# Refining a minibinder against a phage helix-turn-helix domain

A phenylalanine sits in a loop of the target, a helix-turn-helix DNA binding domain protein from an unclassified member of the Caudoviricetes. Its ring, the rest of that loop and the neighboring helices and strands form the site for an 82-residue minibinder. All structures and binding effects described here are computed, and none are measured in a laboratory.

Target sequence: MKATLNGVEVEGTPEELATLIRTYSEPTAPQSVSSRLTPKQAEVYHALQQFSNGAHYSLVAEATGLEAGVVNSRLNDIVKSYSDKLIQRIGSGVFKVVG

Starting binder: SNSSSLSRKDLIKLASGVYVAMFLYKREAKGGGSPLMKMISALTPKDLLKMSADELKKIAREIAKDTKDPEIKRKAEELIAS

Structure prediction before any mutation:
Amino acid sequence: MKATLNGVEVEGTPEELATLIRTYSEPTAPQSVSSRLTPKQAEVYHALQQFSNGAHYSLVAEATGLEAGVVNSRLNDIVKSYSDKLIQRIGSGVFKVVG
Amino acid sequence: SNSSSLSRKDLIKLASGVYVAMFLYKREAKGGGSPLMKMISALTPKDLLKMSADELKKIAREIAKDTKDPEIKRKAEELIAS
Repeated sequence: MKATLNGVEVEGTPEELATLIRTYSEPTAPQSVSSRLTPKQAEVYHALQQFSNGAHYSLVAEATGLEAGVVNSRLNDIVKSYSDKLIQRIGSGVFKVVG
Repeated sequence: SNSSSLSRKDLIKLASGVYVAMFLYKREAKGGGSPLMKMISALTPKDLLKMSADELKKIAREIAKDTKDPEIKRKAEELIAS
């Protein structure tokens, strides 16, 4: 039995696929990501995560009530600290959570 | 209008999606001079936050119509439907 999960084709028994779908449907381990980030970094990471297509940092700031320059600085710090593995800069001031 | 019923959080998300679609379209289309390109090149994120959902969706529709990149088209169409 085959299914597509997040654009990836997977194959298994109905029970195996149900387990896999349930694992993928549970919140992705943002807690393990947040344990790697400082609390301030985690705040902007989780806020950015709500924008499935990414966001300009000023829109993240509007959503959080944080100062835009603060959000921009923290997002850039995450990009650099994790070599684009957690947050990717896709343009001038535009960021997206990887995954 | 019907689109004025969106919550502030939903409107911020729509504005953000449109801004990202505009950014990607500007990179793809590099040909200046079209009315669409001139309009979207001048728009800031703050400008989009002042727009109605209908105005934001109009921008997305123009991008979807003009883009040659199927991923940009798909993203724009998702925004229109939201």

The binder's first helix runs across the target's loop, from F51 to H56, and reaches the strand residues I90, G91 and V94. Its third helix lies against the target's L59 and E62. Each step makes replacements in the parent sequence, meaning the best binder so far, and is judged against it.

## Step 1: K65R/K75M

The binder's K65 has no steady target contact, while K75, on helix 5, hydrogen-bonds to the target's N53. The K65R/K75M variant is predicted to show much stronger binding than the parent sequence, and it takes over that role.

R65 stays clear of the target, and M75 only grazes N53. Methionine may cost less than a charged lysine to shield from water, but the contacts do not explain so large a gain, and neither replacement is tested alone.

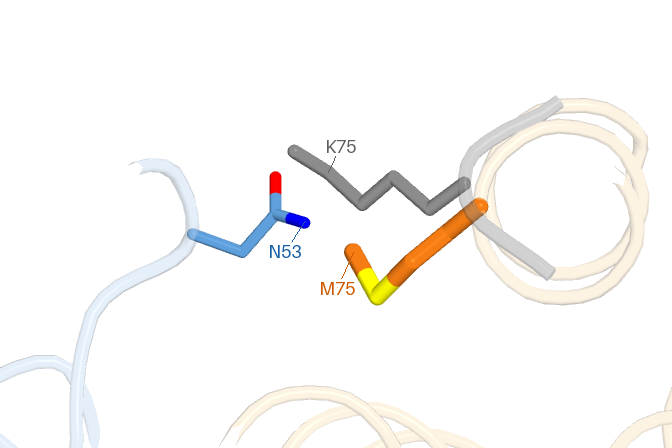
K75M beside N53, with the old side chain in gray, the new one in orange and the target in blue. Each close-up shows one of several predicted models, with close polar atoms joined by dashes; the text follows the consensus of the predictions, so the two can differ.

## Step 2: S16P

S16, on the binder's first helix, rests against the target's F51 and hydrogen-bonds to the backbone of G54. The predicted outcome of S16P is a greatly destabilized complex, so serine stays.

The variant has no reliable bound position. Proline lacks serine's hydroxyl and tends to distort a helix, and either could be responsible.

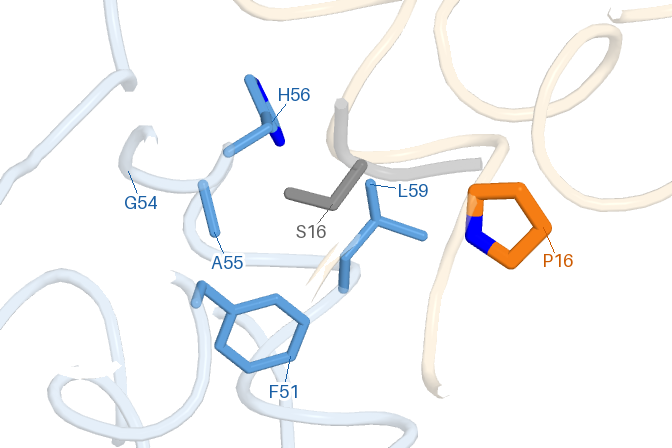
S16P overlaid on the parent's pose, near target F51, G54 and L59.

## Step 3: S16F

Phenylalanine now replaces the same serine, the partner of target F51 and G54. If S16F is introduced, the computed verdict for binding is severe impairment, and the parent is kept.

No convincing complex emerges. An aromatic ring might seem a good match for F51, but it cannot reproduce the hydroxyl's hydrogen bond and probably has too little room.

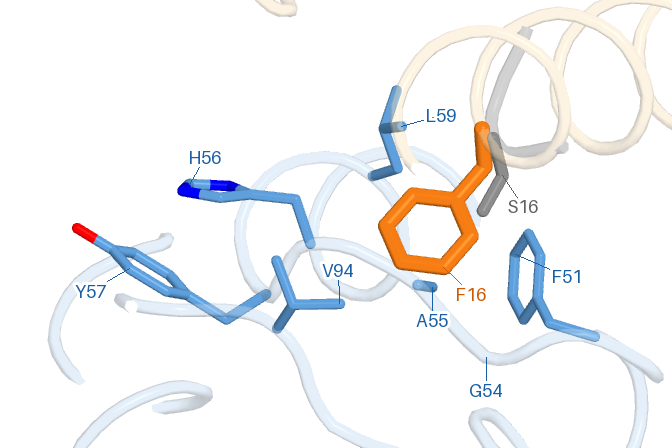
S16F overlaid on the parent's pose, near target F51, G54, H56 and L59.

## Step 4: S16P/Y19H

Proline at position 16 is paired with histidine in place of Y19, which lies against the target's H56. The binder with S16P/Y19H is expected to bind far less avidly than the parent and is set aside.

Its placement is again uncertain. Since S16P does comparable damage alone, this says little about histidine except that it provides no rescue.

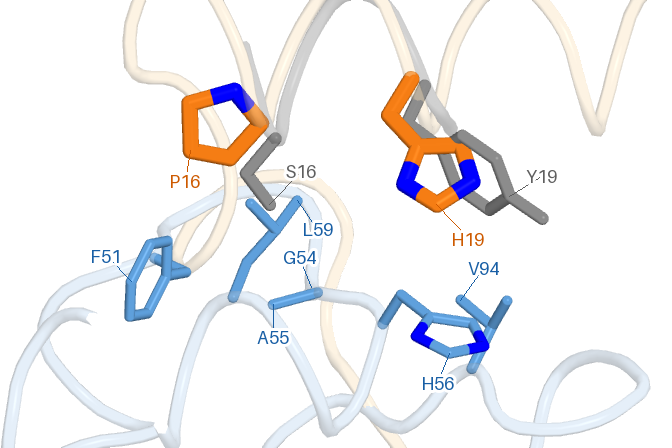
S16P/Y19H overlaid on the parent's pose, near target F51, G54, H56 and V94.

## Step 5: V20K/F23L

The binder's V20 brushes the target's N53, G54, A55, I90 and V94, and F23 leans on G91. V20K/F23L is predicted to be highly detrimental to binding and is not carried forward.

The variant cannot be placed with confidence. A long, charged lysine may fit poorly between loop and strands, or leucine may not reach as phenylalanine does. The two effects cannot be separated.

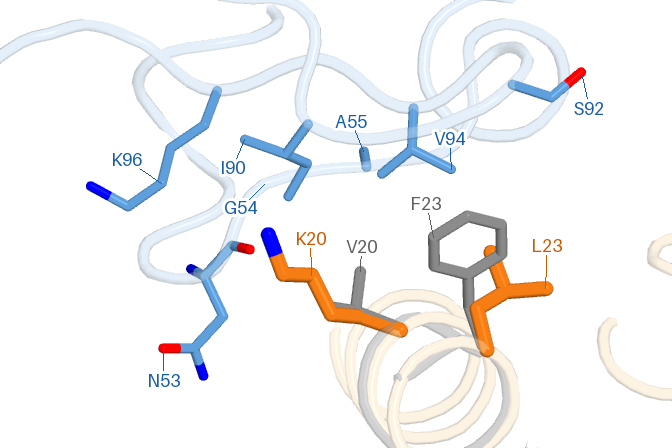
V20K/F23L overlaid on the parent's pose, near target N53, G54, I90 and V94.

## Step 6: K46M/D54S

Neither K46 on the binder's helix 3 nor D54 on helix 4 holds a steady target contact. The K46M/D54S variant is expected to bind more strongly, and it becomes the parent sequence.

M46 now packs against the target's E62, while the binder's S54 remains out of contact. Glutamate has a nonpolar stem that methionine can cover, which plausibly explains the gain, although D54S may contribute.

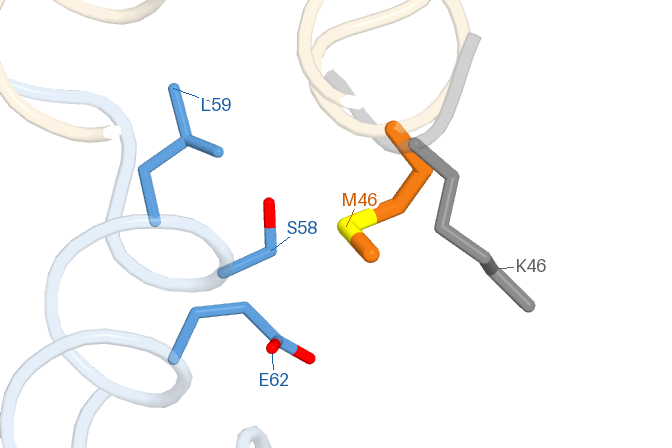
K46M beside target S58, L59 and E62.

## Step 7: S16V

In this parent, S16 touches the target's F51 and L59 and keeps its hydrogen bond to G54. The modelled outcome of S16V is a much less stable complex, so the replacement is dropped.

No dependable pose is found. Valine is only modestly larger than serine, which suggests that the position needs the hydroxyl, a very small side chain, or both.

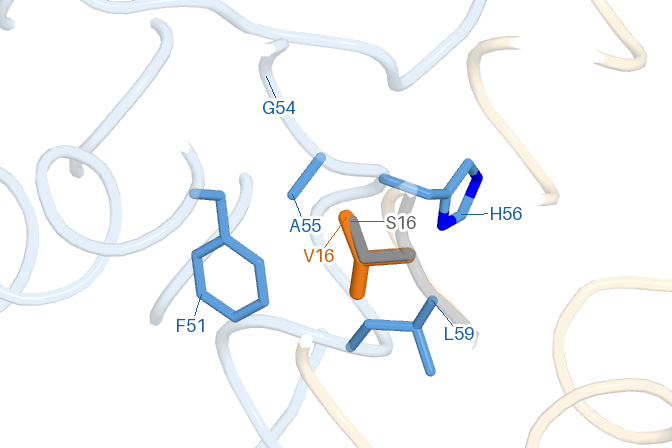
S16V overlaid on the parent's pose, near target F51, G54 and L59.

## Step 8: A81N

A81 sits near the binder's C-terminus, with no lasting target contact. If A81N is introduced, the predicted verdict is essentially no change, and the parent stays.

Asparagine finds no partner on the target either, so it probably has little opportunity to affect binding.

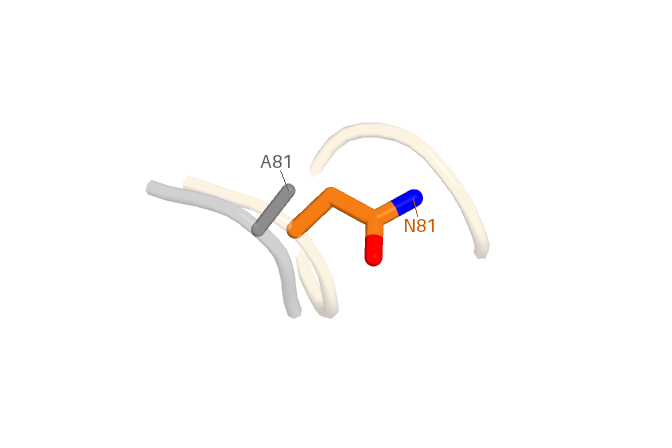
A81N, with no target residue close enough to be drawn.

## Step 9: S16V/E78Q

Valine again replaces the serine bonded to target G54, while glutamine replaces the binder's E78, which just reaches target N53. The binder with S16V/E78Q is expected to bind much less avidly and is discarded.

The bound arrangement is unresolved, as with S16V alone. Any effect of removing the charge at position 78 is masked.

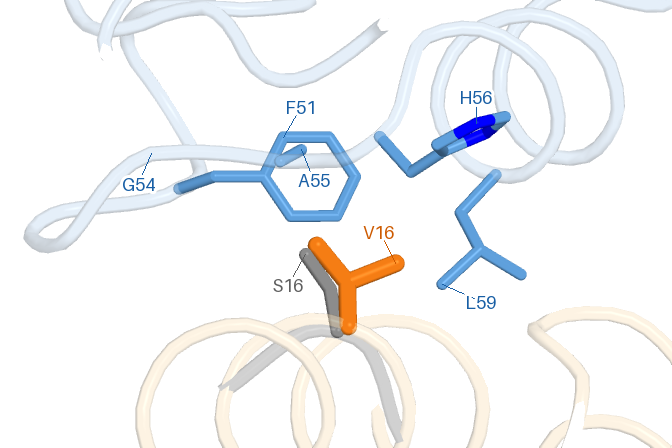
S16V from the S16V/E78Q variant, overlaid on the parent's pose near target F51, G54 and L59.

## Step 10: R8F/V20I

The binder's R8 forms a salt bridge with the target's E62, and V20 rests on G54. R8F/V20I is predicted to be detrimental to binding, so the parent stands.

F8 hardly reaches E62. I20 contacts both G54 and A55, but the binder's S16 loses its packing with target L59. The missing salt bridge is a likely cost, though the larger isoleucine could also be nudging the helix.

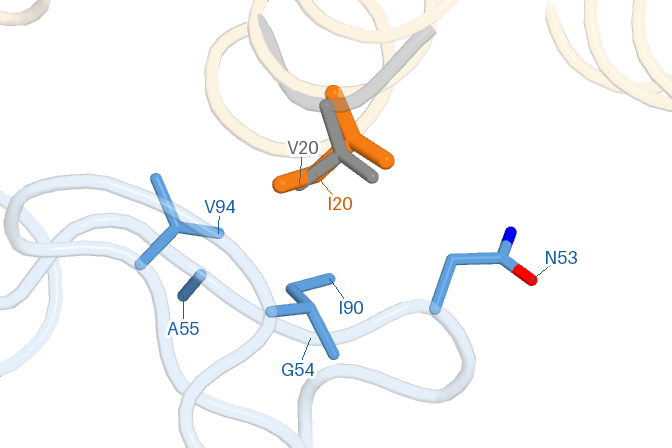
V20I from the R8F/V20I variant, beside target N53, G54 and A55.

## Step 11: F23M

The binder's F23 lies on the target's strand residues I90 and G91. The F23M variant is predicted to show stronger binding, and it is adopted as the parent sequence.

M23 keeps I90 and trades G91 for V94, while S16 lets go of target L59. This replacement is made alone, so it earns the credit. A flexible, unbranched methionine probably fits these two hydrophobic side chains better than a rigid ring does.

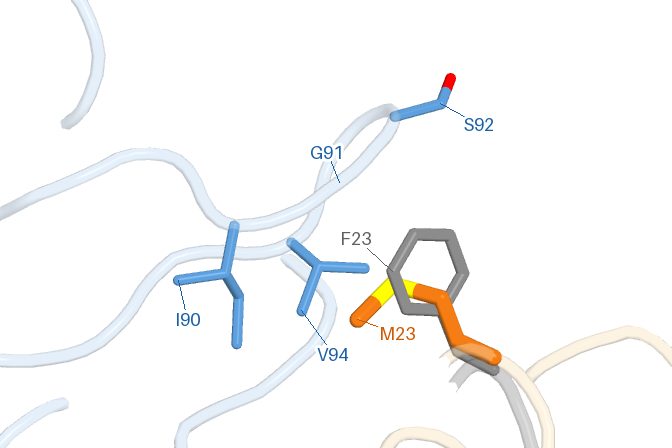
F23M beside target I90, G91 and V94.

## Step 12: K13A/Y19K

The binder's K13 lies along the target's Q50 and F51, and Y19 covers H56 and V94. The computed outcome of K13A/Y19K is a severely destabilized complex, and the pair is rejected.

No trustworthy pose remains. Alanine removes most of lysine's long carbon chain, while position 19 swaps a broad ring for a narrow, charged side chain. Either could weaken packing.

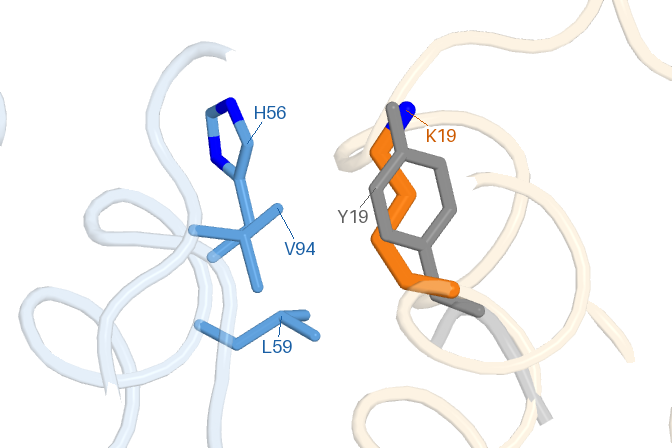
Y19K from the K13A/Y19K variant, overlaid on the parent's pose near target H56, L59 and V94.

## Step 13: A21T/E62A

Neither A21 nor the binder's own E62, on helix 4, steadily touches the target. If A21T/E62A is introduced, the predicted verdict is about the same binding, and the parent is retained.

T21 and A62 also stay out of the interface, which probably explains why the pair is tolerated.

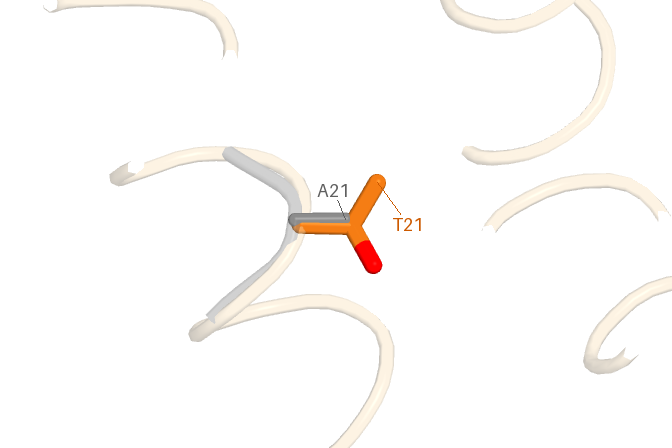
A21T from the A21T/E62A variant, with no target residue close enough to be drawn.

## Step 14: I12V/A15K

The binder's I12 nestles among the target's F51, L59, E62 and A63, while A15 skims L59. The binder with I12V/A15K is expected to bind far less avidly, so neither replacement is kept.

V12 retains only F51, and K15 still just skims L59. On helix 3, P45 loses target L59 and M46 loses target E62. Valine may underfill the patch, or lysine may crowd the neighboring helix, loosening the interface beyond the replaced positions.

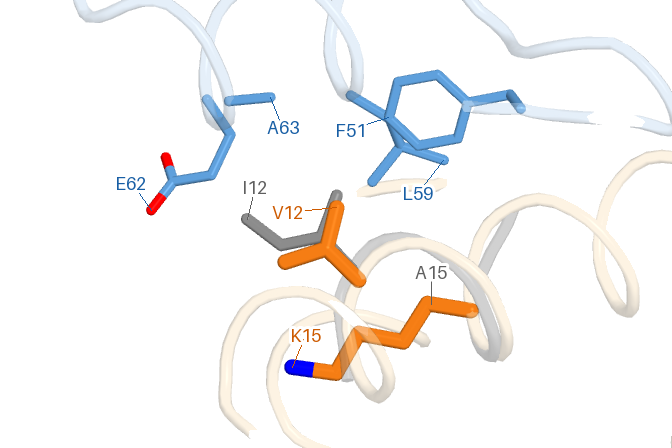
I12V/A15K beside target F51, L59, E62 and A63.

## Step 15: S16R

Arginine replaces the binder's S16, which touches target F51 and bonds to the G54 backbone. S16R is predicted to be strongly detrimental, and serine remains.

The model gives no credible pose. Arginine can donate hydrogen bonds, so that ability alone seems insufficient. The donor probably has to sit on a short side chain.

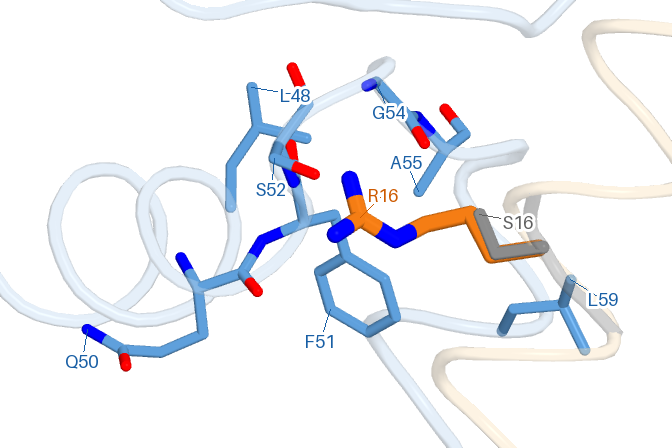
S16R overlaid on the parent's pose, near target Q50, F51, G54 and L59.

## Step 16: S16F/Y19L

These replacements affect the binder's contacts with target F51 and G54, through S16, and with H56 and V94, through Y19. The S16F/Y19L variant is expected to show much weaker binding and goes no further.

Its position on the target is undetermined. S16F is already damaging alone in an earlier parent, so leucine cannot be judged separately.

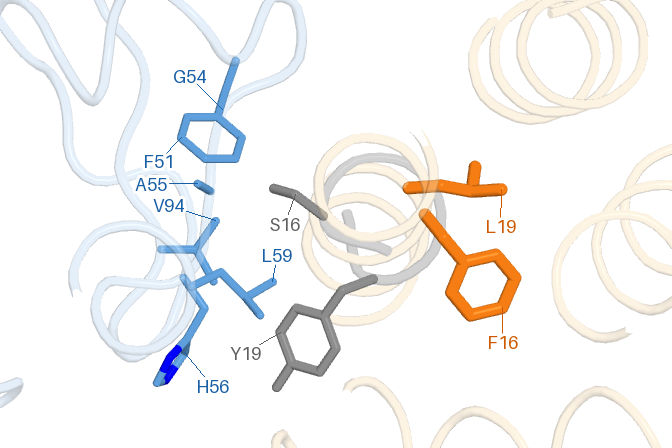
S16F/Y19L overlaid on the parent's pose, near target F51, G54, H56 and V94.

## Step 17: I12P

Proline replaces the binder's I12, which contacts target F51, L59, E62 and A63. The predicted outcome of I12P is a less stable complex, so isoleucine stays.

P12 only grazes F51. The binder's R8 loses its salt bridge, K13 leaves F51, V20 shifts from N53 to G54, and M23 picks up G91. Like valine, proline probably underfills the patch, and it may also distort the helix.

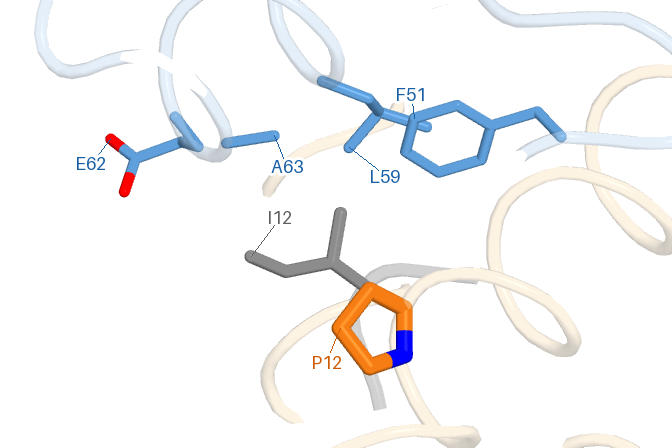
I12P beside target F51, L59, E62 and A63.

## Step 18: Y19V/M46N

The binder's Y19 packs against the target's H56 and V94, and M46 against E62. If Y19V/M46N is introduced, the computed verdict is severe impairment, and the parent is unchanged.

V19 contacts L59 instead, and N46 only brushes S58. Elsewhere, the binder's R8, S16 and M23 gain packing with target E62, L59 and G91 respectively, while P45 loses L59. These gains apparently cannot make up for shortening both side chains, though each replacement's share is unknown.

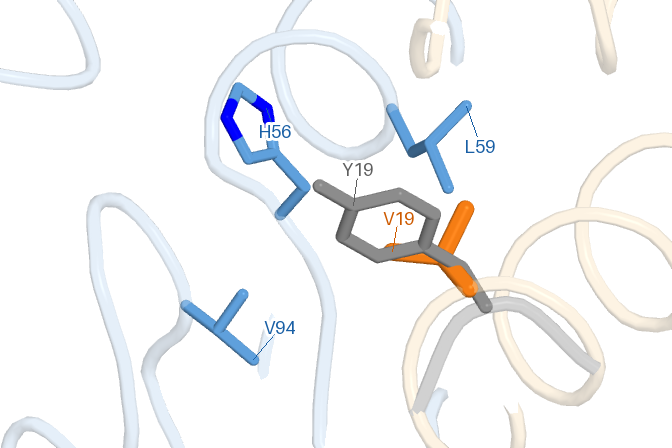
Y19V from the Y19V/M46N variant, beside target H56, L59 and V94.

## The resulting binder

The best design is the parent from step 11, carrying F23M/K46M/D54S/K65R/K75M. It is predicted to bind much more strongly than the starting binder, with a confidently modelled interface. In that model, the binder's M75 packs against target N53, and R27 hydrogen-bonds to the backbone of I90.

Final binder: SNSSSLSRKDLIKLASGVYVAMMLYKREAKGGGSPLMKMISALTPMDLLKMSASELKKIAREIARDTKDPEIKRMAEELIAS

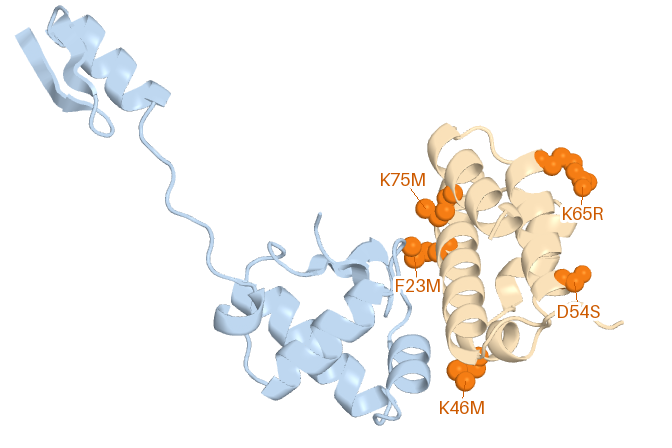
The final complex, with the target in pale blue, the binder in pale orange and the side chains that differ from the start as orange spheres.

## What this target wants from a binder

The predictions favor a helix laid across the target's loop, with a small serine at binder position 16 hydrogen-bonded to the G54 backbone. Proline, valine, phenylalanine and arginine there each leave the binder without a reliable pose.

Around that serine, the models favor close hydrophobic packing: isoleucine at position 12 against target F51, L59 and A63, and flexible methionine at 23 against I90 and V94. On helix 3, P45 and L49 cover target L59. Evidence from paired replacements more tentatively supports tyrosine at 19 over target H56 and V94, a long side chain at 13, compact valine at 20, arginine at 8 for the salt bridge to target E62, and methionines at 46 and 75.

The predictions argue against proline at these first-helix contacts, against shortening the residues that cover the target's hydrophobic surface and, less certainly, against lysine at 15, 19 or 20. The replacements at binder positions 21, 62 and 81, away from the interface, make little computed difference.